Student: The binder covers a mostly helical patch of its target, a bacterial NIPSNAP domain-containing protein, along with parts of the neighboring strands.

The target is: MAATELKRYRITPDGWEEFLEVWRRIVAVRRRHGFGILFAFADREQNMFTWAIDHNGDFDAAAKSYYEDPERVELEIVGNFVTDHEIRKVEVLDLP

The starting 89-residue minibinder is: NRLAEQRKTLLTLARIIYDRLERKLAKVRNRPDPNSPENRAEIRDLESQMDQVLAVRDILIAAGQAGGISQEQVLELLDFLYNNFNRHN

Structure prediction before any mutation:
Amino acid sequence: MAATELKRYRITPDGWEEFLEVWRRIVAVRRRHGFGILFAFADREQNMFTWAIDHNGDFDAAAKSYYEDPERVELEIVGNFVTDHEIRKVEVLDLP
Amino acid sequence: NRLAEQRKTLLTLARIIYDRLERKLAKVRNRPDPNSPENRAEIRDLESQMDQVLAVRDILIAAGQAGGISQEQVLELLDFLYNNFNRHN
Repeated sequence: MAATELKRYRITPDGWEEFLEVWRRIVAVRRRHGFGILFAFADREQNMFTWAIDHNGDFDAAAKSYYEDPERVELEIVGNFVTDHEIRKVEVLDLP
Repeated sequence: NRLAEQRKTLLTLARIIYDRLERKLAKVRNRPDPNSPENRAEIRDLESQMDQVLAVRDILIAAGQAGGISQEQVLELLDFLYNNFNRHN
């Protein structure tokens, strides 16, 4: 099924630059697996990173393919900079 | 050949996860009161998680010594590592 996934991460205060460096590479791998990136926000005062991705095809099948990708496996180091997370499937609303 | 590369990929994933857990454990042990009930519980939990990752590593090593890993093992171990240690990035 097509879906949109909202992601909220708490970032270590001293890890922002390393997180963003790895995250940009994650975006490249996501795109190669057919994911779109809707937005990305860095709230450095609260150390919160928020972004959303979507997939027009089968989201769960594409996610499985993504996590099996050796390039993504190497980027699991991103977890070193994330202390908490919340991931939710969400409905995208049309703007009036 | 494909399965041999997947086994190496799983070993890489296990190593990354283990190193992250080890760093977390070091941070908890360096807190001002590492022996508080809360910190001792976190240490036990981290050590348990590290033992689980080492068990996966041992399975992968044994499979390589036995001449390979099956597709079923690859899927099972990948799901285990991601479901138990995944950051969903």

How do they meet?

Tutor: The binder's first helix lies along the target from V73 to N80, its third helix meets target Y67 and E68, and its tail reaches the strands around target Y9. All structures and binding outcomes here are computed, not measured. Each variant is compared with the baseline, the best design so far.

Student: Binder I16, in the first helix, rests against target E74, E76 and I77. Where does I16V stand relative to the baseline?

Tutor: Behind it in predicted binding, so I16 stays. No reliable pose emerges, but valine is a carbon smaller and may fill this spot less well.

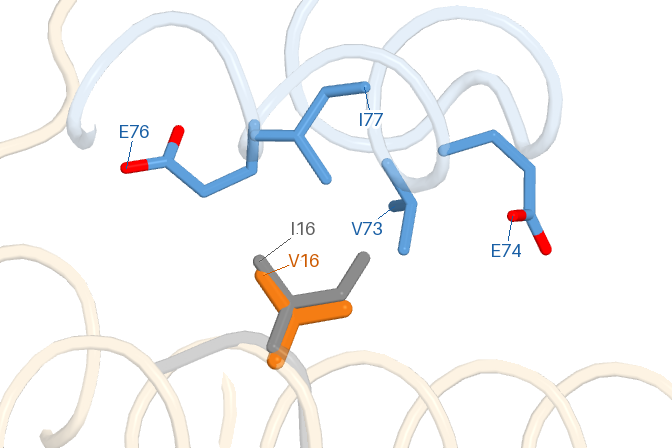
I16V is laid onto the earlier design's pose beside target V73, E74, E76 and I77, with the old side chain gray, the new one orange and target residues blue. Each close-up shows one of several predicted models, with close polar atoms joined by dashes; the text counts only contacts that most of the models share.

Student: The binder's last residue, N89, hydrogen-bonds to target Y9 and touches V78, while its backbone bonds to Y66, Y67 and R72. Does N89V bind more tightly or more loosely?

Tutor: Far more tightly, by prediction, and it becomes the baseline. Valine nestles against target Y9, I26 and V78, and the backbone bond to target Y67 now comes from binder H88. This largely hydrophobic pocket probably suits a nonpolar side chain better than an amide.

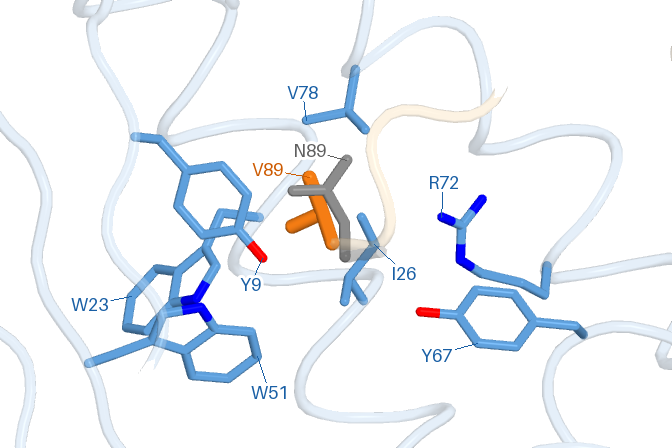
N89V is shown among target Y9, W23, I26, W51, Y67, R72 and V78.

Student: Binder L13, in the first helix, contacts target V73 and E76. Is L13V harmful or helpful?

Tutor: Very harmful, the predictions say, so leucine remains. The variant cannot be placed with confidence, though a shorter side chain may well fail to span those residues.

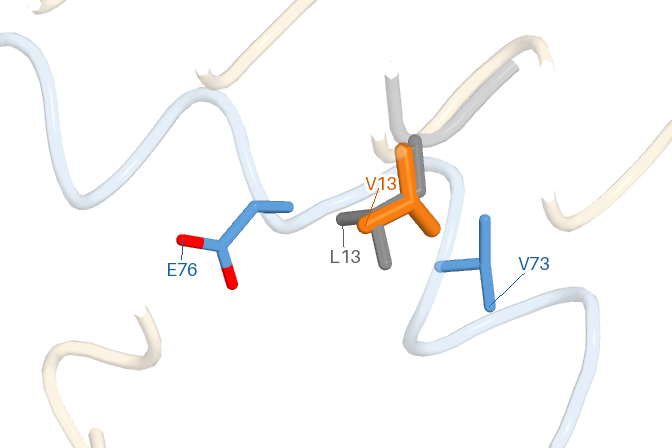
L13V is shown with target V73 and E76.

Student: Binder V89 now sits against target Y9, I26 and V78. Where does V89Y rank?

Tutor: Far behind the baseline in computed binding, so valine stays. Tyrosine loses target I26 and the backbone bond to R72, touching G79 and V82 instead, while binder R87 and H88 also lose contacts. The ring seems too large for the pocket and likely displaces the tail.

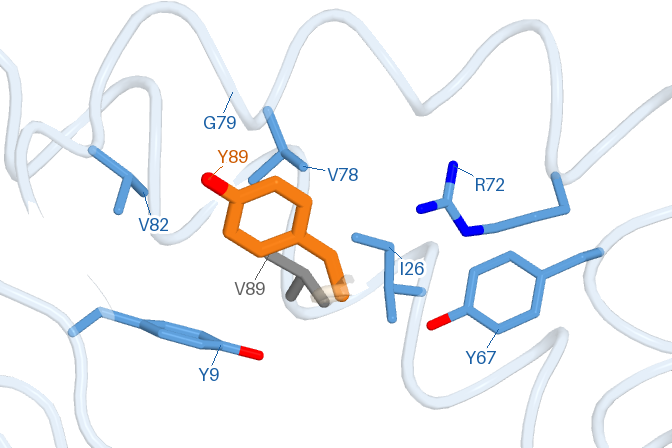
V89Y appears with target Y9, I26, R72, V78, G79 and V82.

Student: Binder L75, in the third helix, only grazes target E68. Does L75D tighten or loosen binding?

Tutor: It is predicted to tighten it, and D75 joins V89 in the baseline. Aspartate forms a salt bridge with target K64, which presumably outweighs having the like charge of target E68 nearby.

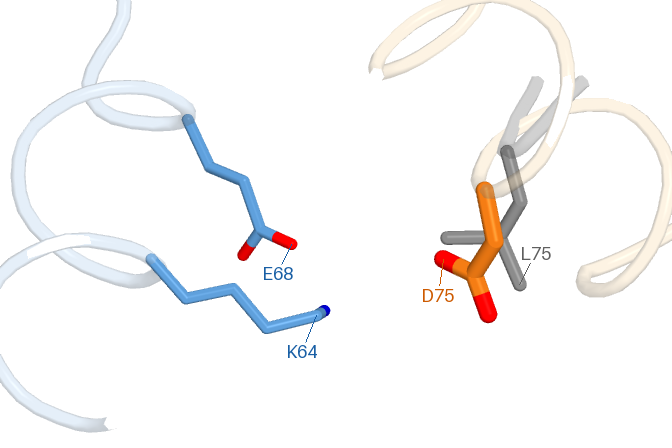
L75D is shown with target K64 and E68.

Student: Back at binder I16, against target E74, E76 and I77, does I16T help or harm?

Tutor: It does great harm to predicted binding and is dropped. Threonine keeps target E76 and I77 but loses E74. Taken with I16V, this suggests that the site needs isoleucine's nonpolar bulk, which can cover even the carbon stems of glutamates.

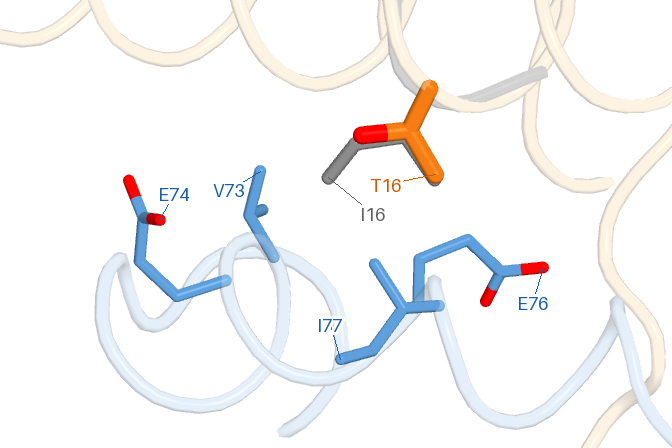
I16T appears beside target V73, E74, E76 and I77.

Student: Binder F85, in the third helix, makes only glancing contact with target E76. Where does F85H stand?

Tutor: Behind the baseline, as modelled, so F85 stays. Histidine hardly reaches E76 either. Binder N86 loses its hydrogen bond to that residue, but binder R20 and Y82 gain bonds to the target, so the contacts don't clearly explain the result.

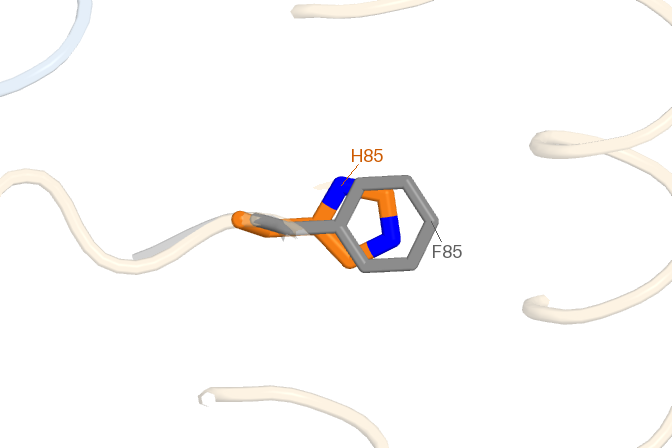
F85H is shown with no target residue close enough to be drawn.

Student: In the binder's tail, R87 touches target G79 and V82, and its backbone bonds to E76. Is R87P tighter or looser?

Tutor: Neither; it is expected to bind about as well, and the baseline stands. Proline lies against target Y9, G79 and H85, with a backbone bond to Y9. The new contacts may simply offset those lost.

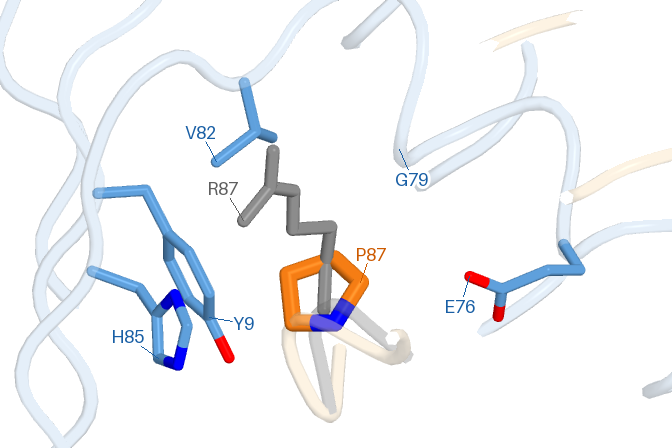
R87P appears with target Y9, E76, G79, V82 and H85.

Student: Is V89I harmful or helpful, where the binder's valine meets target Y9, I26 and V78?

Tutor: Neither, going by the predictions, so V89 is retained. Isoleucine touches the same residues, although a backbone bond to target R30 is lost. The pocket apparently accepts an extra carbon, though not a tyrosine ring.

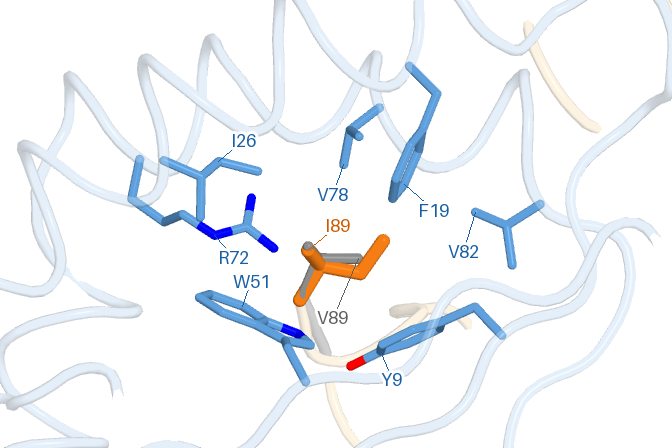
V89I is shown among target Y9, F19, I26, W51, R72, V78 and V82.

Student: Binder Y82, in the third helix, leans on target Y67. How does Y82M compare with the baseline?

Tutor: Level in computed binding, and it isn't carried forward. Methionine also leans on Y67, suggesting that a flexible nonpolar chain can substitute for the ring.

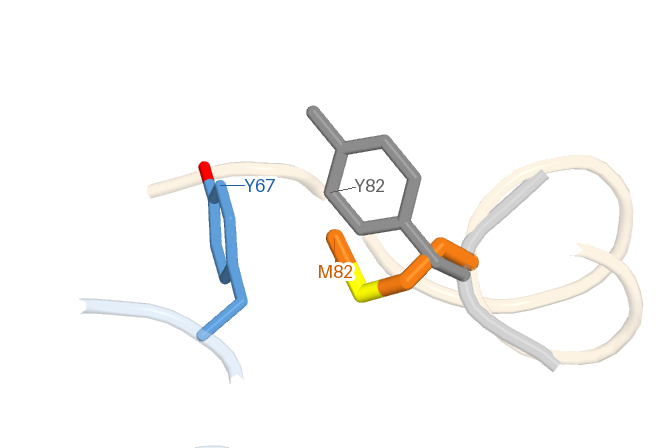
Y82M is shown beside target Y67.

Student: Binder R20, in the first helix, forms a salt bridge with target E76 and touches G79 and N80. Does R20K bind more tightly or more loosely?

Tutor: About equally, by prediction, so arginine stays. Lysine keeps G79 and N80 but loses the bridge, while binder R87 gains a hydrogen bond to target H85. Perhaps the bridge adds little, or the new bond compensates.

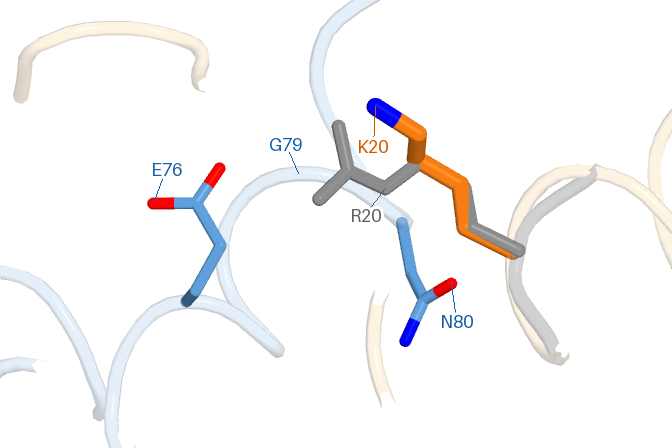
R20K appears with target E76, G79 and N80.

Student: Binder L13 still spans target V73 and E76. Is L13V harmful or helpful now that the baseline includes D75?

Tutor: Again the predicted harm is large, and L13 is kept. This time there is a pose: valine touches V73 but misses E76. Binder I16 also loses target E74, and binder R87 its backbone bond to E76, so leucine's reach may help seat its neighbors.

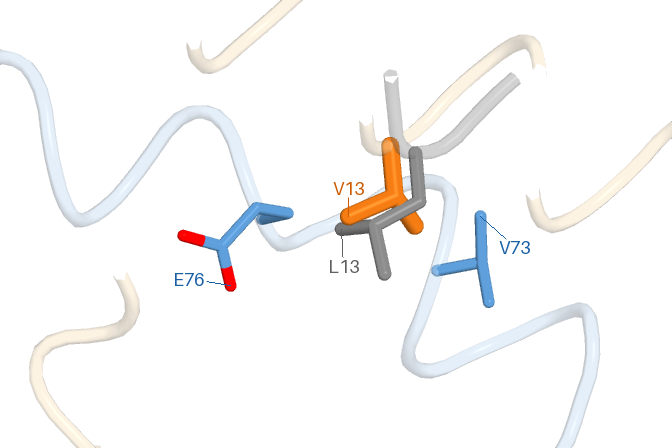
L13V is shown beside target V73 and E76.

Student: Returning to binder R87, with its contacts to target E76, G79 and V82, where does R87V stand?

Tutor: Level with the baseline in predicted binding, so nothing changes. Valine contacts target G79, V82 and H85, and its backbone bonds to Y9 instead of E76. As with proline, the result suggests that arginine's charge is dispensable here.

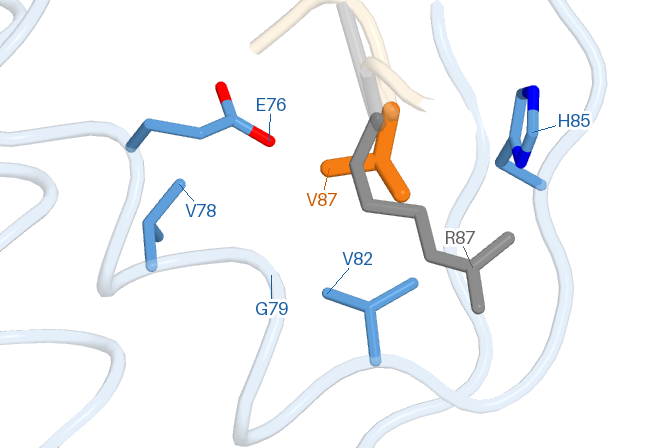
R87V appears with target E76, V78, G79, V82 and H85.

Student: Binder T9, in the first helix, sits against target P70 and V73. Does T9F tighten or loosen binding?

Tutor: It loosens modelled binding greatly, so T9 remains. Phenylalanine keeps V73 but trades P70 for target E68, and binder L13, R20 and R87 each lose contact somewhere along the target's helix. The bulky ring probably pushes the first helix out of position.

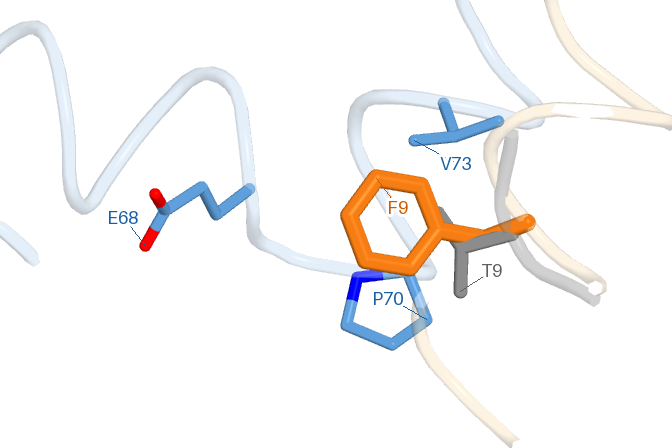
T9F is shown with target E68, P70 and V73.

Student: Farther along that binder helix, R23 hydrogen-bonds to target N80. Does R23T help or harm?

Tutor: Neither, as computed, and the baseline holds. Threonine makes no lasting contact with the target, so that bond seems to contribute little, as is common where water can replace a polar partner.

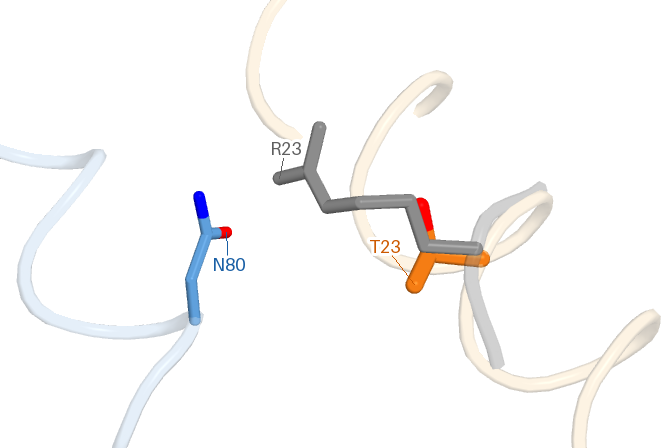
R23T appears beside target N80.

Student: Binder T12, also in the first helix, touches target V73. Where does T12W rank?

Tutor: Far behind the baseline in predicted binding, so threonine stays. Tryptophan leaves V73 for target E74 and I77, and binder I16 loses E74. The salt bridge to target K64 also passes from binder D75 to D79, suggesting that the binder shifts to accommodate the ring.

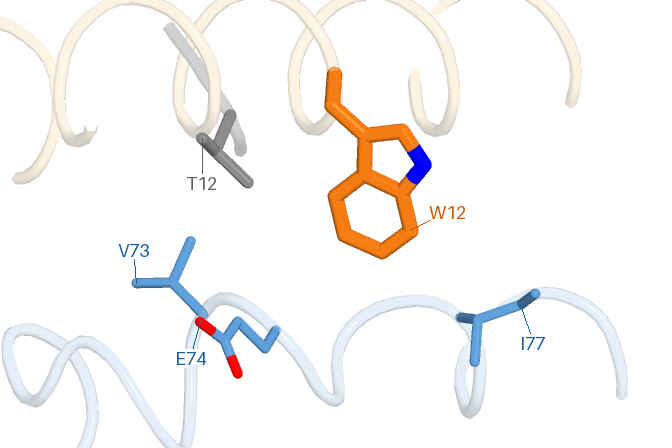
T12W is shown with target V73, E74 and I77.

Student: Binder N86, at the start of the tail, hydrogen-bonds to target E76. Does N86T bind more tightly or more loosely?

Tutor: More tightly, the predictions say, and it is carried forward. Threonine rests against E76 without that bond. Binder R20 and Y82 gain hydrogen bonds to the backbones of target E76 and Y67, respectively, while binder R87 leaves target E76 and G79 for Y9. The compact, branched side chain may settle the tail more favorably.

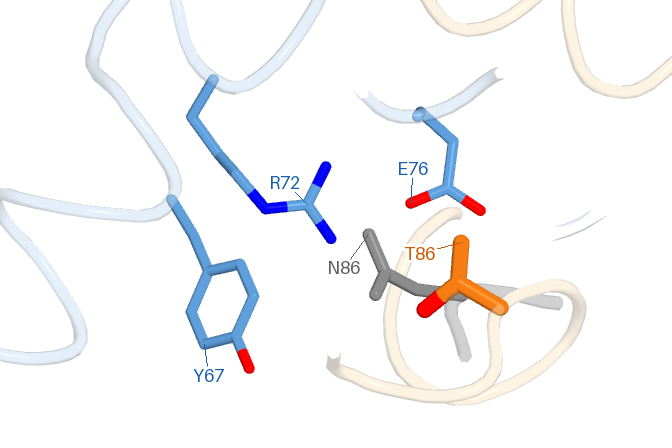
N86T appears with target Y67, R72 and E76.

Student: Which design is best overall?

Tutor: The one combining L75D, N86T and N89V. Its predicted binding is far better than the start's, and its interface is modelled with confidence.

Its sequence is: NRLAEQRKTLLTLARIIYDRLERKLAKVRNRPDPNSPENRAEIRDLESQMDQVLAVRDILIAAGQAGGISQEQVDELLDFLYNNFTRHV

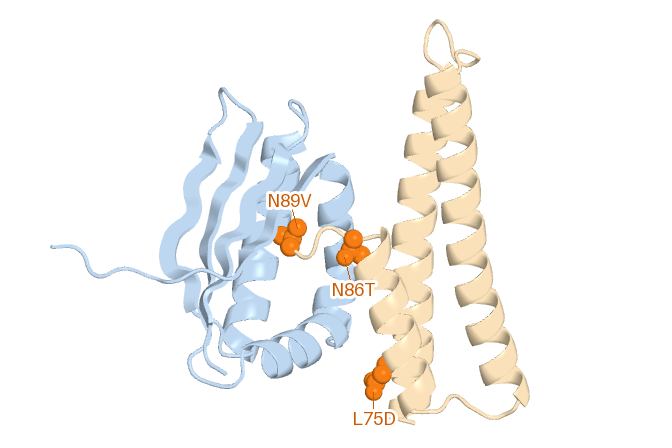
The whole final complex shows the target in pale blue and the binder in pale orange, with side chains that differ from the start as orange spheres.

Student: What does this target want from a binder?

Tutor: In the binder's first helix, the predictions favor small threonines at 9 and 12 beside target V73, then full-sized hydrophobic L13 and I16 across target V73 to I77. In the third helix, they favor aspartate at 75 facing target K64, tyrosine or methionine at 82, and phenylalanine over histidine at 85. In the tail, they favor threonine at 86 and valine or isoleucine at 89, in the pocket of target Y9, I26 and V78, with the backbone of binder residues 88 and 89 hydrogen-bonding to the target.

Binder positions 20, 23 and 87 tolerate the replacements tried. What the predictions disfavor most is putting large rings at 9, 12 or 89, or shortening the side chains at 13 and 16.